# Questions at the D210 Face of a Bacterial Esterase Domain

The target is an SGNH hydrolase-type esterase domain-containing protein from Bacteria.

Target sequence: MRRSIFILASLIIISCSPLRQYQYLPEVKAWETEIQKFEQLDNKERYPAESVMFAGSSSIRLWSALKEDMAPYPVIQRGYGGAKLSDFAVYADRIFDPHKCSAIAIFIANDIVGSEKDKSPEEVLTLYKSVIKTIRKNQPETPVFWIAITPTSSRWKVWPEIQKANNLIKEYCDNSKNLYFIKTDLAFLDEDGKPINEFFRDDLLHLNADGYAVWKKIIKDELDRVLKHN

Starting binder, a nanobody numbered sequentially along its chain: QVQLVESGGGLVQAGASLRLSCAASGSTKSILLLIMGWYRQAPGKQRELVAAIMVPSDETNYADSVKGRFTISRDRAKNMVYLQMNSLKPEDTAVYYCNFLVLYGPGTHRSWGQGTQVTVSS

Modelled complex:
């Protein structure tokens, strides 16, 4: 008993949170207003227990047809523009703890964009593991899906690093219970291995309606495969 | 595997009209049509885009040489695409190919028809 308590306390003390370097940054704290908007929705709206939560960055926020596209799954939509794993991981408890979902789908694409502040693929994985740890506190068995970061012309210069991040997350999901990788990326590449710009808005970054048709098909088929098993 | 069948080609006089049709056949289970289009290839020239229509938005794109004369359209229920070709010129003489970009499994794939000859005599 005394030795087990000491080991547990030592593990807590030795455990280094990947969030420590982010949680007090002004640019992370700036998202407080967006998270409070989610909390207002949580207080105002009621969701069925079988709801699928879609969370993450602007491609989740901008998915105006999400409810219709995912029918008959009821959905909870929690996207904010410019989301990075470094801020999302800090707020993950406040995003996920109010809900018990039949599944969670996550898309976060702003950690590797071609800037000097880009994270390594390994840091992206570390932050995603922190998000999963937070979800698992209250939802130990809920299927969680990573939606692959999209190859885009606007970020093409850093696509190799983005692809490495996707591959690390895929490997993590493949070796973990109830974690899944939704392979949306290849559908956006043409026969020459370049982005199909017709699926994107004029910024060549955000999906248009035709690009969301690709997401709808791939994501719904994967949800059906995992959630509607016989 | 999607098989594409073109129809409606032929020999016409300059100034006439033709309507090309393309239908998908074979197994269409688990296939999503994303882009439907028409390409053409004249002897000794490279294949070029004539017109394309996006699914589901119905946004269209035309080669400059055919704008105002050609119209692409589709039948949403039947997965068919049409090319209405008005005011035909001898320069429009080519083999016209139907092409669909489809989503099957994790990737996109292009399917091509066998082509239909359009000949415009002066």
């Amino acid at each position: 008993m005394r030795r087990s308590i000491f080991i547990l306390a030592s593990l807590i003390i030795i455990s280094c949170s990947p969030l420590r370097q982010y949680q007090y940054l002004p640019e992370v704290k700036a998202w407080e207003t967006e998270i409070q908007k989610f909390e207002q929705l949580d207080n105002k709206e009621r969701y069925p227990a079988e709801s699928v939560m879609f969370a993450g960055s602007s491609s989740i926020r901008l998915w105006s047809a999400l409810k219709e596209d995912m029918a008959p799954y009821p959905v909870i939509q929690r996207g904010y523009g410019g989301a990075k794993l470094s801020d999302f991981a800090v707020y993950a408890d406040r995003i996920f703890d109010p809900h018990k979902c039949s599944a969670i789908a996550i898309f976060i694409a702003n950690d590797i964009v071609g800037s000097e502040k880009d994270k390594s693929p390994e840091e992206v994985l570390t932050l995603y593991k922190s998000v999963i740890k937070t979800i698992r506190k209250n939802q130990p068995e809920t299927p969680v899906f990573w939606i692959a970061i999209t190859p885009t012309s606007s970020r093409w210069k850093v696509w190799p690093e983005i692809q490495k991040a996707n591959n690390l997350i895929k490997e993590y999901c493949d070796n973990s219970k109830n974690l899944y990788f939704i392979k949306t990326d290849l559908a956006f590449l043409d026969e020459d291995g370049k982005p199909i710009n017709e699926f994107f808005r004029d910024d060549l970054l955000h999906l248009n309606a035709d690009g969301y048709a690709v997401w709808k098909k791939i994501i719904k088929d994967e949800l059906d495969r995992v959630l509607k098993h016989n | 595997q999607v098989q594409l069948v073109e129809s409606g080609g032929g020999l016409v006089q300059a100034g006439a009209s033709l309507r090309l049709s393309c239908a998908a056949s074979g197994s269409t289970k688990s296939i999503l049509l994303l882009i439907m289009g028409w390409y053409r290839q004249a002897p000794g020239k490279q294949r070029e885009l004539v017109a394309a229509i996006m699914v589901p938005s119905d946004e269209t794109n035309y080669a400059d040489s055919v704008k105002g004369r050609f119209t692409i359209s589709r039948d949403r229920a039947k997965n068919m695409v049409y090319l209405q070709m008005n005011s035909l010129k001898p320069e429009d003489t080519a083999v016209y190919y139907c092409n669909f970009l489809v989503l099957y499994g994790p990737g996109t794939h292009r399917s091509w028809g066998q082509g239909t000859q359009v000949t415009v005599s002066s």

Every structure here is a computed model, and every effect on binding is a calculated estimate of the interface, not a laboratory measurement.

## CDR2 and CDR3 near D210 and L186

Start with M54G/G107R. In the starting design, the binder's M54 in CDR2 lies against the target's E198, F199 and D210, while G107 in CDR3 only grazes L186 and A187. Is this pair favourable or unfavourable for binding?

Prediction: favourable, a plain gain, so this variant becomes the baseline. G54 keeps only a slight touch on D210, R107 now rests against L186, and the binder's R110 forms a salt bridge with E198. That new charge pair may outweigh the contacts lost with methionine, but the two substitutions are not separated.

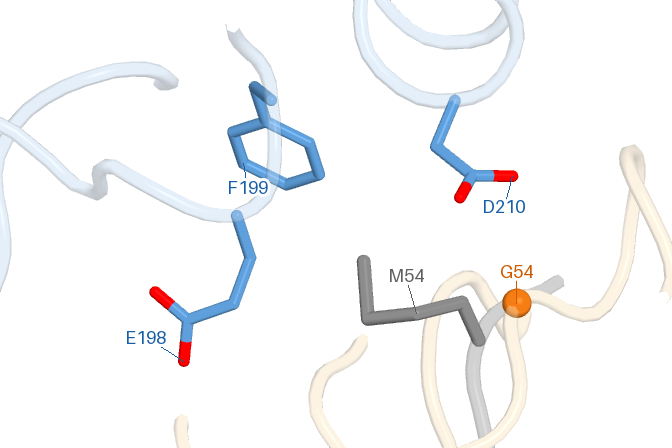
Close-up of M54G near target residues E198, F199 and D210, with the old side chain gray, the new one orange and the target blue. In every panel, a dashed line is a polar contact in that particular model; the description keeps to bonds found in a majority of the models.

Next, G54R/S57A. G54 hardly meets D210, whereas S57 hydrogen-bonds to that aspartate through both its backbone and its side chain. Can this pair be regarded as beneficial for engagement of the target?

Prediction: no, it is strongly detrimental, and the baseline stays. R54 does gain a salt bridge with D210, but A57 has no steady contact at all. The likely reason is that one new charge pair does not repay the loss of serine's hydrogen bonds.

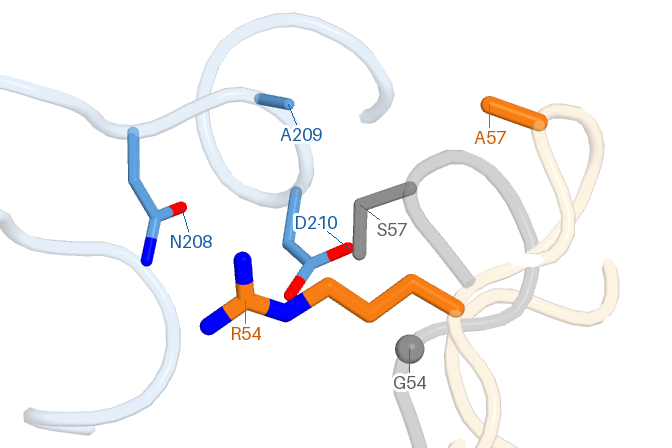
Close-up of G54R and S57A beside target residues N208, A209 and D210.

Now P106T/R110N, both in CDR3. P106 shares a backbone-to-backbone hydrogen bond with the target's A187, and R110 holds the salt bridge to E198. Does this pair leave binding unchanged?

Prediction: no, binding goes up plainly, and this variant is the new baseline. T106 keeps the A187 bond and adds contact with K183 and I218. N110 trades the salt bridge for a hydrogen bond to E191, and L101 reaches I196. The added contacts probably help, though credit cannot be divided between the two substitutions.

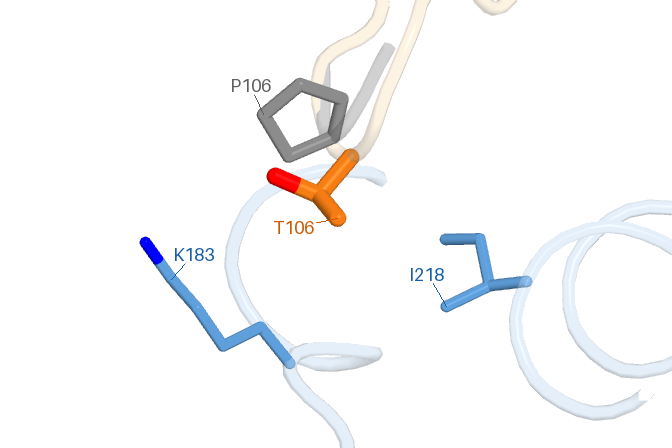
Close-up of P106T with target residues K183 and I218.

## The leucines of CDR1 and CDR3

Consider S57N/L101S. S57 still has its paired hydrogen bonds to D210, and L101 sits against the target's I196 and F199. Does this pair undermine what the baseline already does well?

Prediction: yes, severely, and the baseline is kept. The model gives no trustworthy placement for either new residue, so contacts cannot explain the drop. One plausible factor is that serine is too small and polar to replace leucine beside two hydrophobic residues.

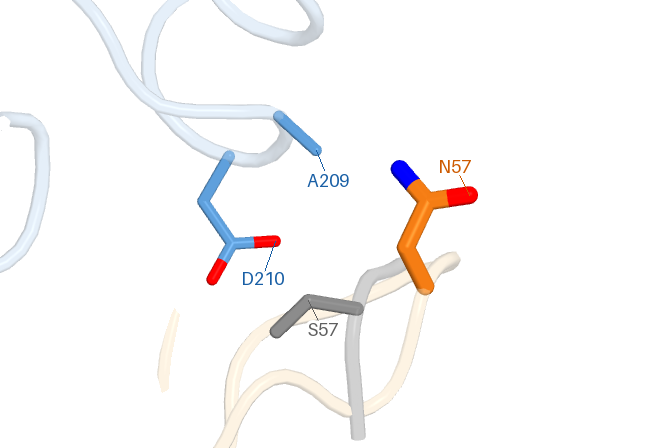
Close-up of S57N with target residues A209 and D210.

Then L32V/R107P. L32 in CDR1 rests on the target's K217, and R107 lies along L186. Would this pair likely compromise the binder's hold?

Prediction: yes, the hold is expected to weaken greatly, so the baseline does not move. Again the modelled placement is unreliable. Both new side chains are shorter than the old ones and may reach less of the target, but which one matters more is unknown.

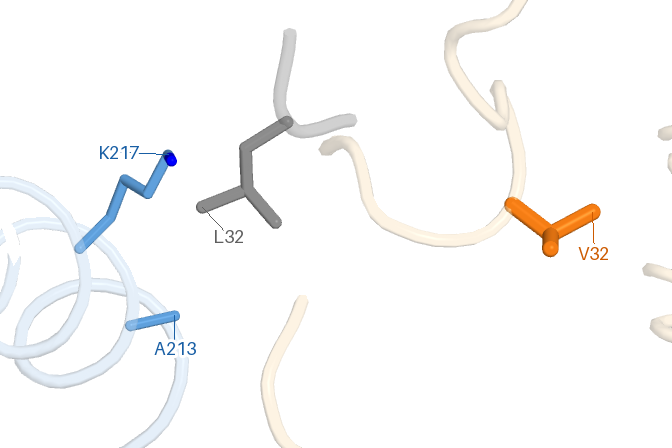
Close-up of L32V, laid onto the earlier design's pose, with target residues A213 and K217.

What about L34R/R107Y? L34 nestles against F199 and V214, and R107 against L186. Favourable or unfavourable?

Prediction: strongly unfavourable; the baseline stands. Curiously, R34 and Y107 keep the same target neighbours as before, and the only listed loss is T106's contact with K183. The contact pattern therefore explains little. A likely cost is placing arginine's charge beside hydrophobic F199 and V214.

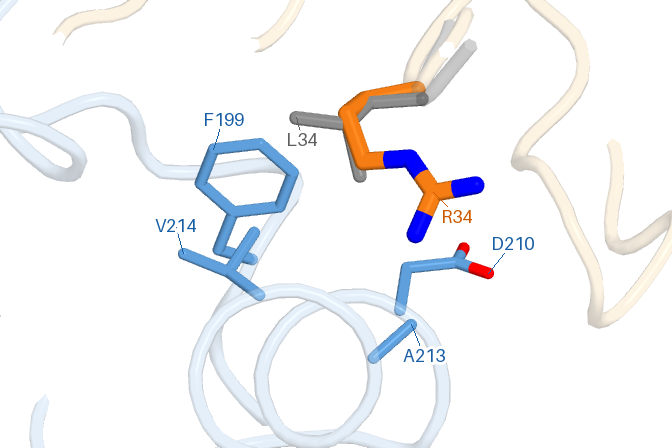
Close-up of L34R with target residues F199, D210, A213 and V214.

Take L101V/L103M, a pair of hydrophobic-for-hydrophobic swaps. L101 covers I196 and F199; L103 covers V214, K217 and I218. Can this be regarded as beneficial?

Prediction: no, it is highly detrimental, and the baseline remains. M103 retains all three neighbours, but V101 loses I196 and only skims F199, while T106 lets go of K183. Valine's shorter side chain probably leaves a gap, although the variant does not clear M103 of blame.

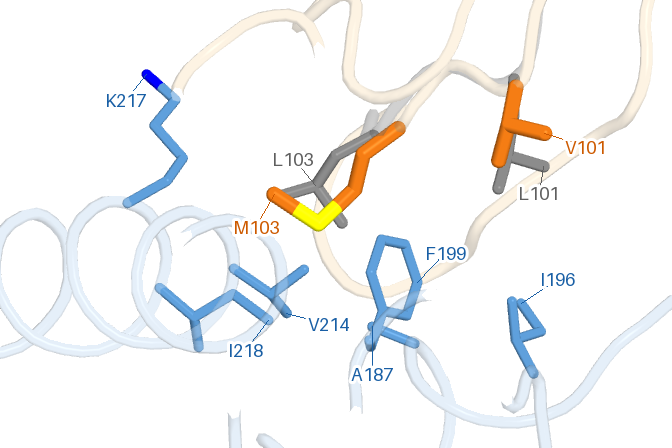
Close-up of L103M and L101V with target residues A187, I196, F199, V214, K217 and I218.

## Around D210 and K217

Here is V55R/T106D. V55 in CDR2 makes slight contact with D210 and A213, and T106 touches K183 and I218 while holding its backbone bond to A187. Does this pair leave binding unchanged?

Prediction: no, binding falls sharply, and the baseline is retained. On paper, arginine near D210 and aspartate near K183 are both opposite-charge pairings. Yet no dependable placement emerges, so the cause stays open; nearby opposite charges evidently do not guarantee a better prediction.

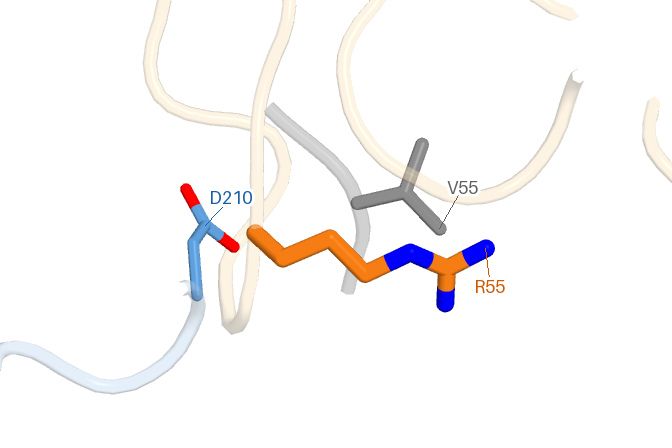
Close-up of V55R, laid onto the earlier design's pose, with target residue D210.

Now L32W/G54N. L32 rests on K217, and G54 barely meets D210. Does this pair undermine the baseline's strengths?

Prediction: no, it keeps pace, with binding about the same, so the baseline is not replaced. W32 hydrogen-bonds to the backbone of A213 and lies against K216 and K217; N54 hydrogen-bonds to D210. Meanwhile, I35 loses F199 and L101 loses I196. The new polar contacts are probably offset by the lost hydrophobic ones.

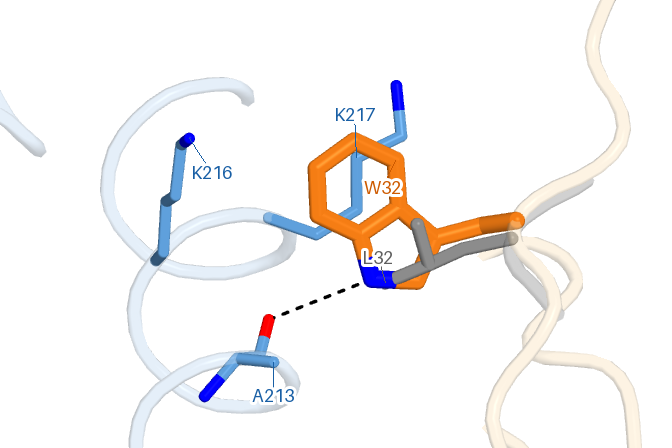
Close-up of L32W with target residues A213, K216 and K217.

Try V55A/S57A. V55 has its light touch on D210 and A213; S57 has its two kinds of hydrogen bond to D210. Would this pair likely compromise the hold?

Prediction: yes, by a large margin, and the baseline stays. A55 gains a backbone hydrogen bond to D210, and I35, P56 and T108 pick up contacts, but A57 has none that lasts. Contacts from L101 to I196, T106 to K183 and N110 to E191 also go. Alanine's lack of a hydroxyl group is a likely part of the cost.

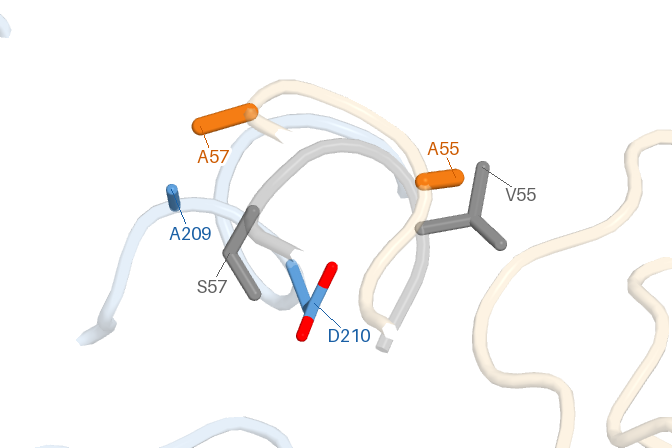
Close-up of V55A and S57A with target residues A209 and D210.

Consider S57R/T108L. S57 is bonded to D210 as before, while T108 in CDR3 uses its side chain to hydrogen-bond to the backbone of A187, which it also touches. Favourable or unfavourable?

Prediction: very unfavourable; the baseline is unchanged. Neither new residue has a reliable modelled position. Leucine cannot make threonine's side-chain hydrogen bond, which probably contributes, but the arginine may be equally responsible.

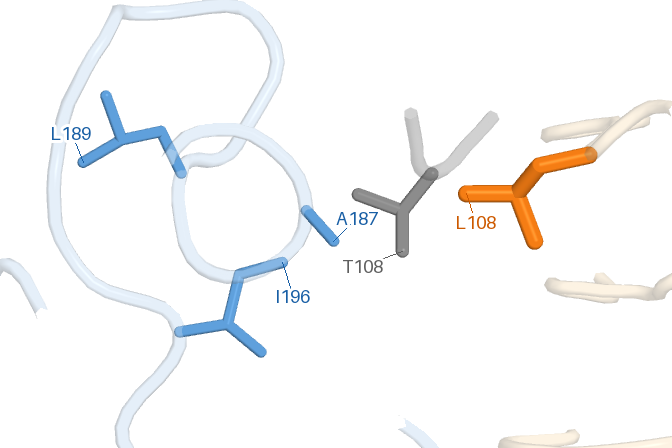
Close-up of T108L, laid onto the earlier design's pose, with target residues A187, L189 and I196.

Next comes L101Y/R107D. L101 spans I196 and F199, and R107 lies on L186. Is this pair beneficial?

Prediction: no, it is markedly detrimental, and the baseline holds. Y101 keeps I196 but loses F199, and D107 only brushes L186 and A187. The binder's Y39 gains a hydrogen bond to E198, yet P56 loses D210, L103 loses V214 and T106 loses K183. Shorter, oppositely charged aspartate probably replaces arginine's reach poorly.

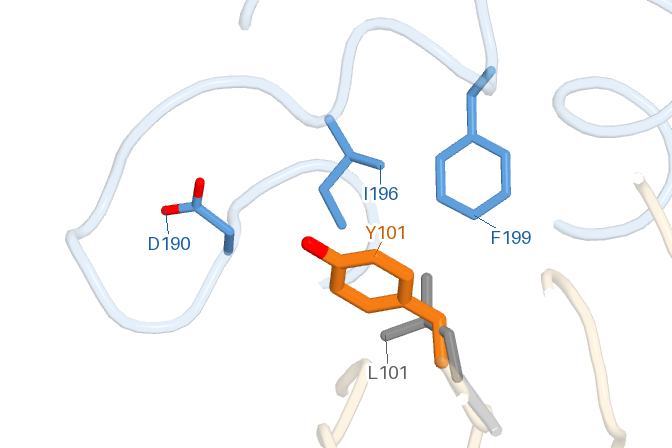
Close-up of L101Y with target residues D190, I196 and F199.

Then L32W/L34W, two tryptophans in CDR1. L32 touches K217; L34 touches F199 and V214. Does binding stay unchanged?

Prediction: no, binding drops heavily, and the baseline is kept. W34 spreads over F199, A213, V214 and K217, but W32 has no steady contact. L101 loses F199, L103 loses V214 and T106 loses K183. The extra bulk may displace these neighbours, though the pair does not show which tryptophan is at fault.

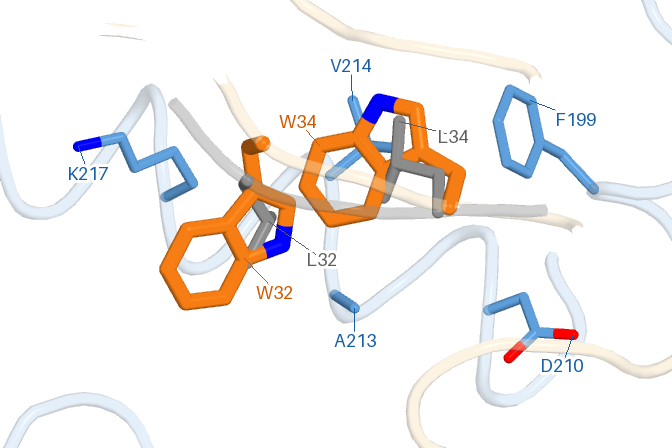
Close-up of L34W and L32W with target residues F199, D210, A213, V214 and K217.

## CDR1 and CDR2 beside the CDR3 contacts

Look at K29D/P56A. K29 in CDR1 has no steady target contact, and P56 in CDR2 lies against D210 and A213. Does this pair undermine what the baseline does well?

Prediction: no, it builds on it, a plain improvement, and the variant becomes the baseline. D29 still touches nothing steadily. A56 rests on A209 and D210 and adds a backbone hydrogen bond to D210; T108 gains F199, while T106 loses K183. Alanine's backbone is freer to hydrogen-bond than proline's, a likely advantage, but a contribution from K29D cannot be excluded.

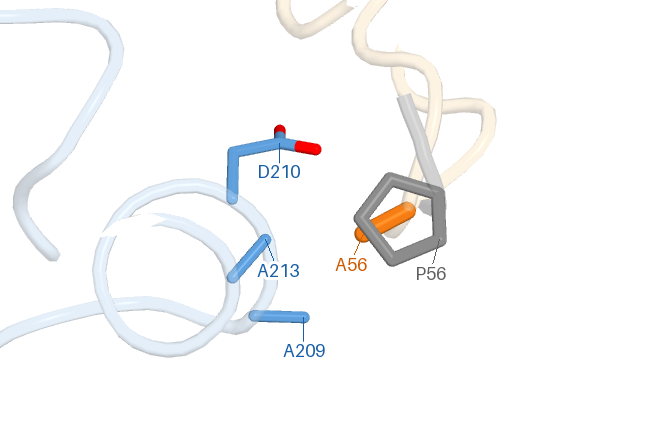
Close-up of P56A with target residues A209, D210 and A213.

What of L34Y/T108I? L34 sits on F199 and V214. T108 touches A187 and F199 and hydrogen-bonds to A187's backbone. Would this compromise the hold?

Prediction: yes, a plain weakening rather than a drastic one, and the baseline stays. Y34 adds A213, and I108 adds I196, but L101 loses both I196 and F199, and L103 loses V214. Isoleucine also cannot make threonine's side-chain hydrogen bond, a probable part of the cost.

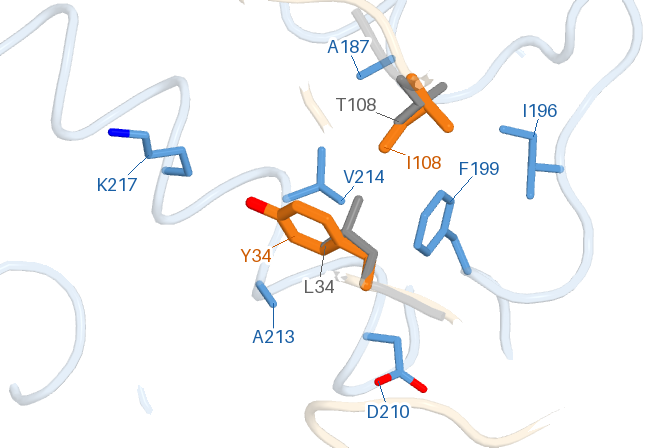
Close-up of L34Y and T108I with target residues A187, I196, F199, D210, A213, V214 and K217.

Now G54D/S57I. G54 barely reaches D210, and S57 is hydrogen-bonded to it. Favourable or unfavourable?

Prediction: strongly unfavourable; the baseline stands. D54 sits against D210, and I57 has only faint contact with A209. V55 loses its backbone bond to D210, I35 loses F199 and L101 loses I196. Two negative charges side by side probably repel, while isoleucine cannot replace serine's side-chain hydrogen bond.

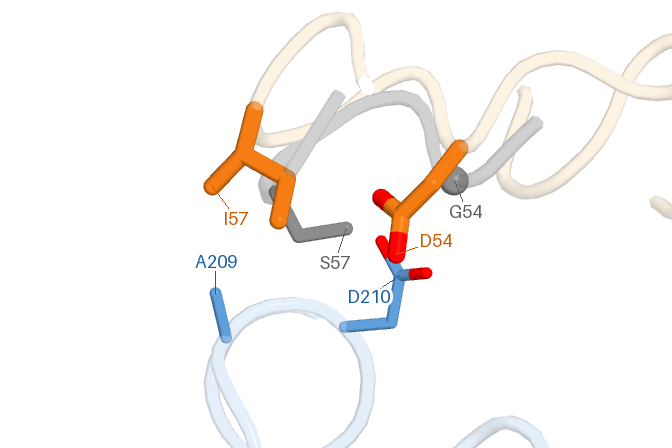
Close-up of S57I and G54D with target residues A209 and D210.

Consider I35N/L103F. I35 in CDR1 rests on E198 and F199, and L103 on V214, K217 and I218. Can this be regarded as beneficial?

Prediction: no, it is severely detrimental, and the baseline is retained. N35 turns up against D210 instead, and F103 touches A187 and I218 but not V214 or K217. A56 loses its packing on D210, L101 loses I196 and T106 loses I218. Polar asparagine probably serves poorly where isoleucine met F199.

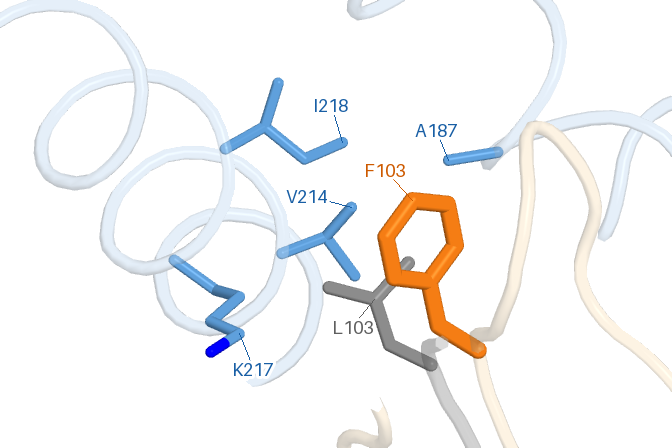
Close-up of L103F with target residues A187, V214, K217 and I218.

The overall best is therefore the K29D/P56A variant, which also carries M54G/G107R and P106T/R110N. Its predicted binding is far better than the starting design's.

Final binder sequence: QVQLVESGGGLVQAGASLRLSCAASGSTDSILLLIMGWYRQAPGKQRELVAAIGVASDETNYADSVKGRFTISRDRAKNMVYLQMNSLKPEDTAVYYCNFLVLYGTRTHNSWGQGTQVTVSS

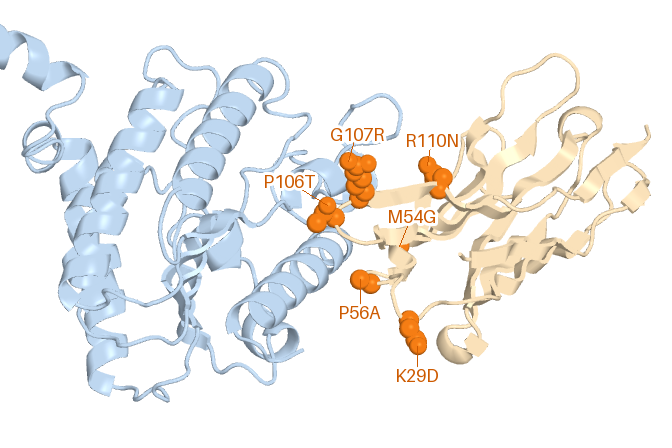
The whole final complex, with the target pale blue, the binder pale orange and the side chains that differ from the start shown as orange spheres.

## What this target wants from a binder

The predictions favor a small, hydrogen-bonding residue facing D210. S57 fills that role, and all five variants that replace it fall far behind, though each also changes another position. A56 beside it suits a small side chain with a free backbone. At 54, glycine works and asparagine appears tolerable; arginine and aspartate appear only in failing pairs that also alter S57. An acid beside D210 is best avoided.

Around F199, V214 and I196, the predictions favor hydrophobic side chains that fit: L34, I35, L101 and L103. Every variant altering them loses ground, so neither polarity nor extra bulk looks promising, with the caution that all were tested in pairs. Position 32 is less settled: tryptophan keeps pace in one pairing and fails in another.

Along A187, T108 should keep its side-chain hydrogen bond, and T106 its backbone one. R107 suits L186 better than the proline, tyrosine or aspartate tried, again only in pairs. Above all, a new contact is worth little if it costs the contacts around it.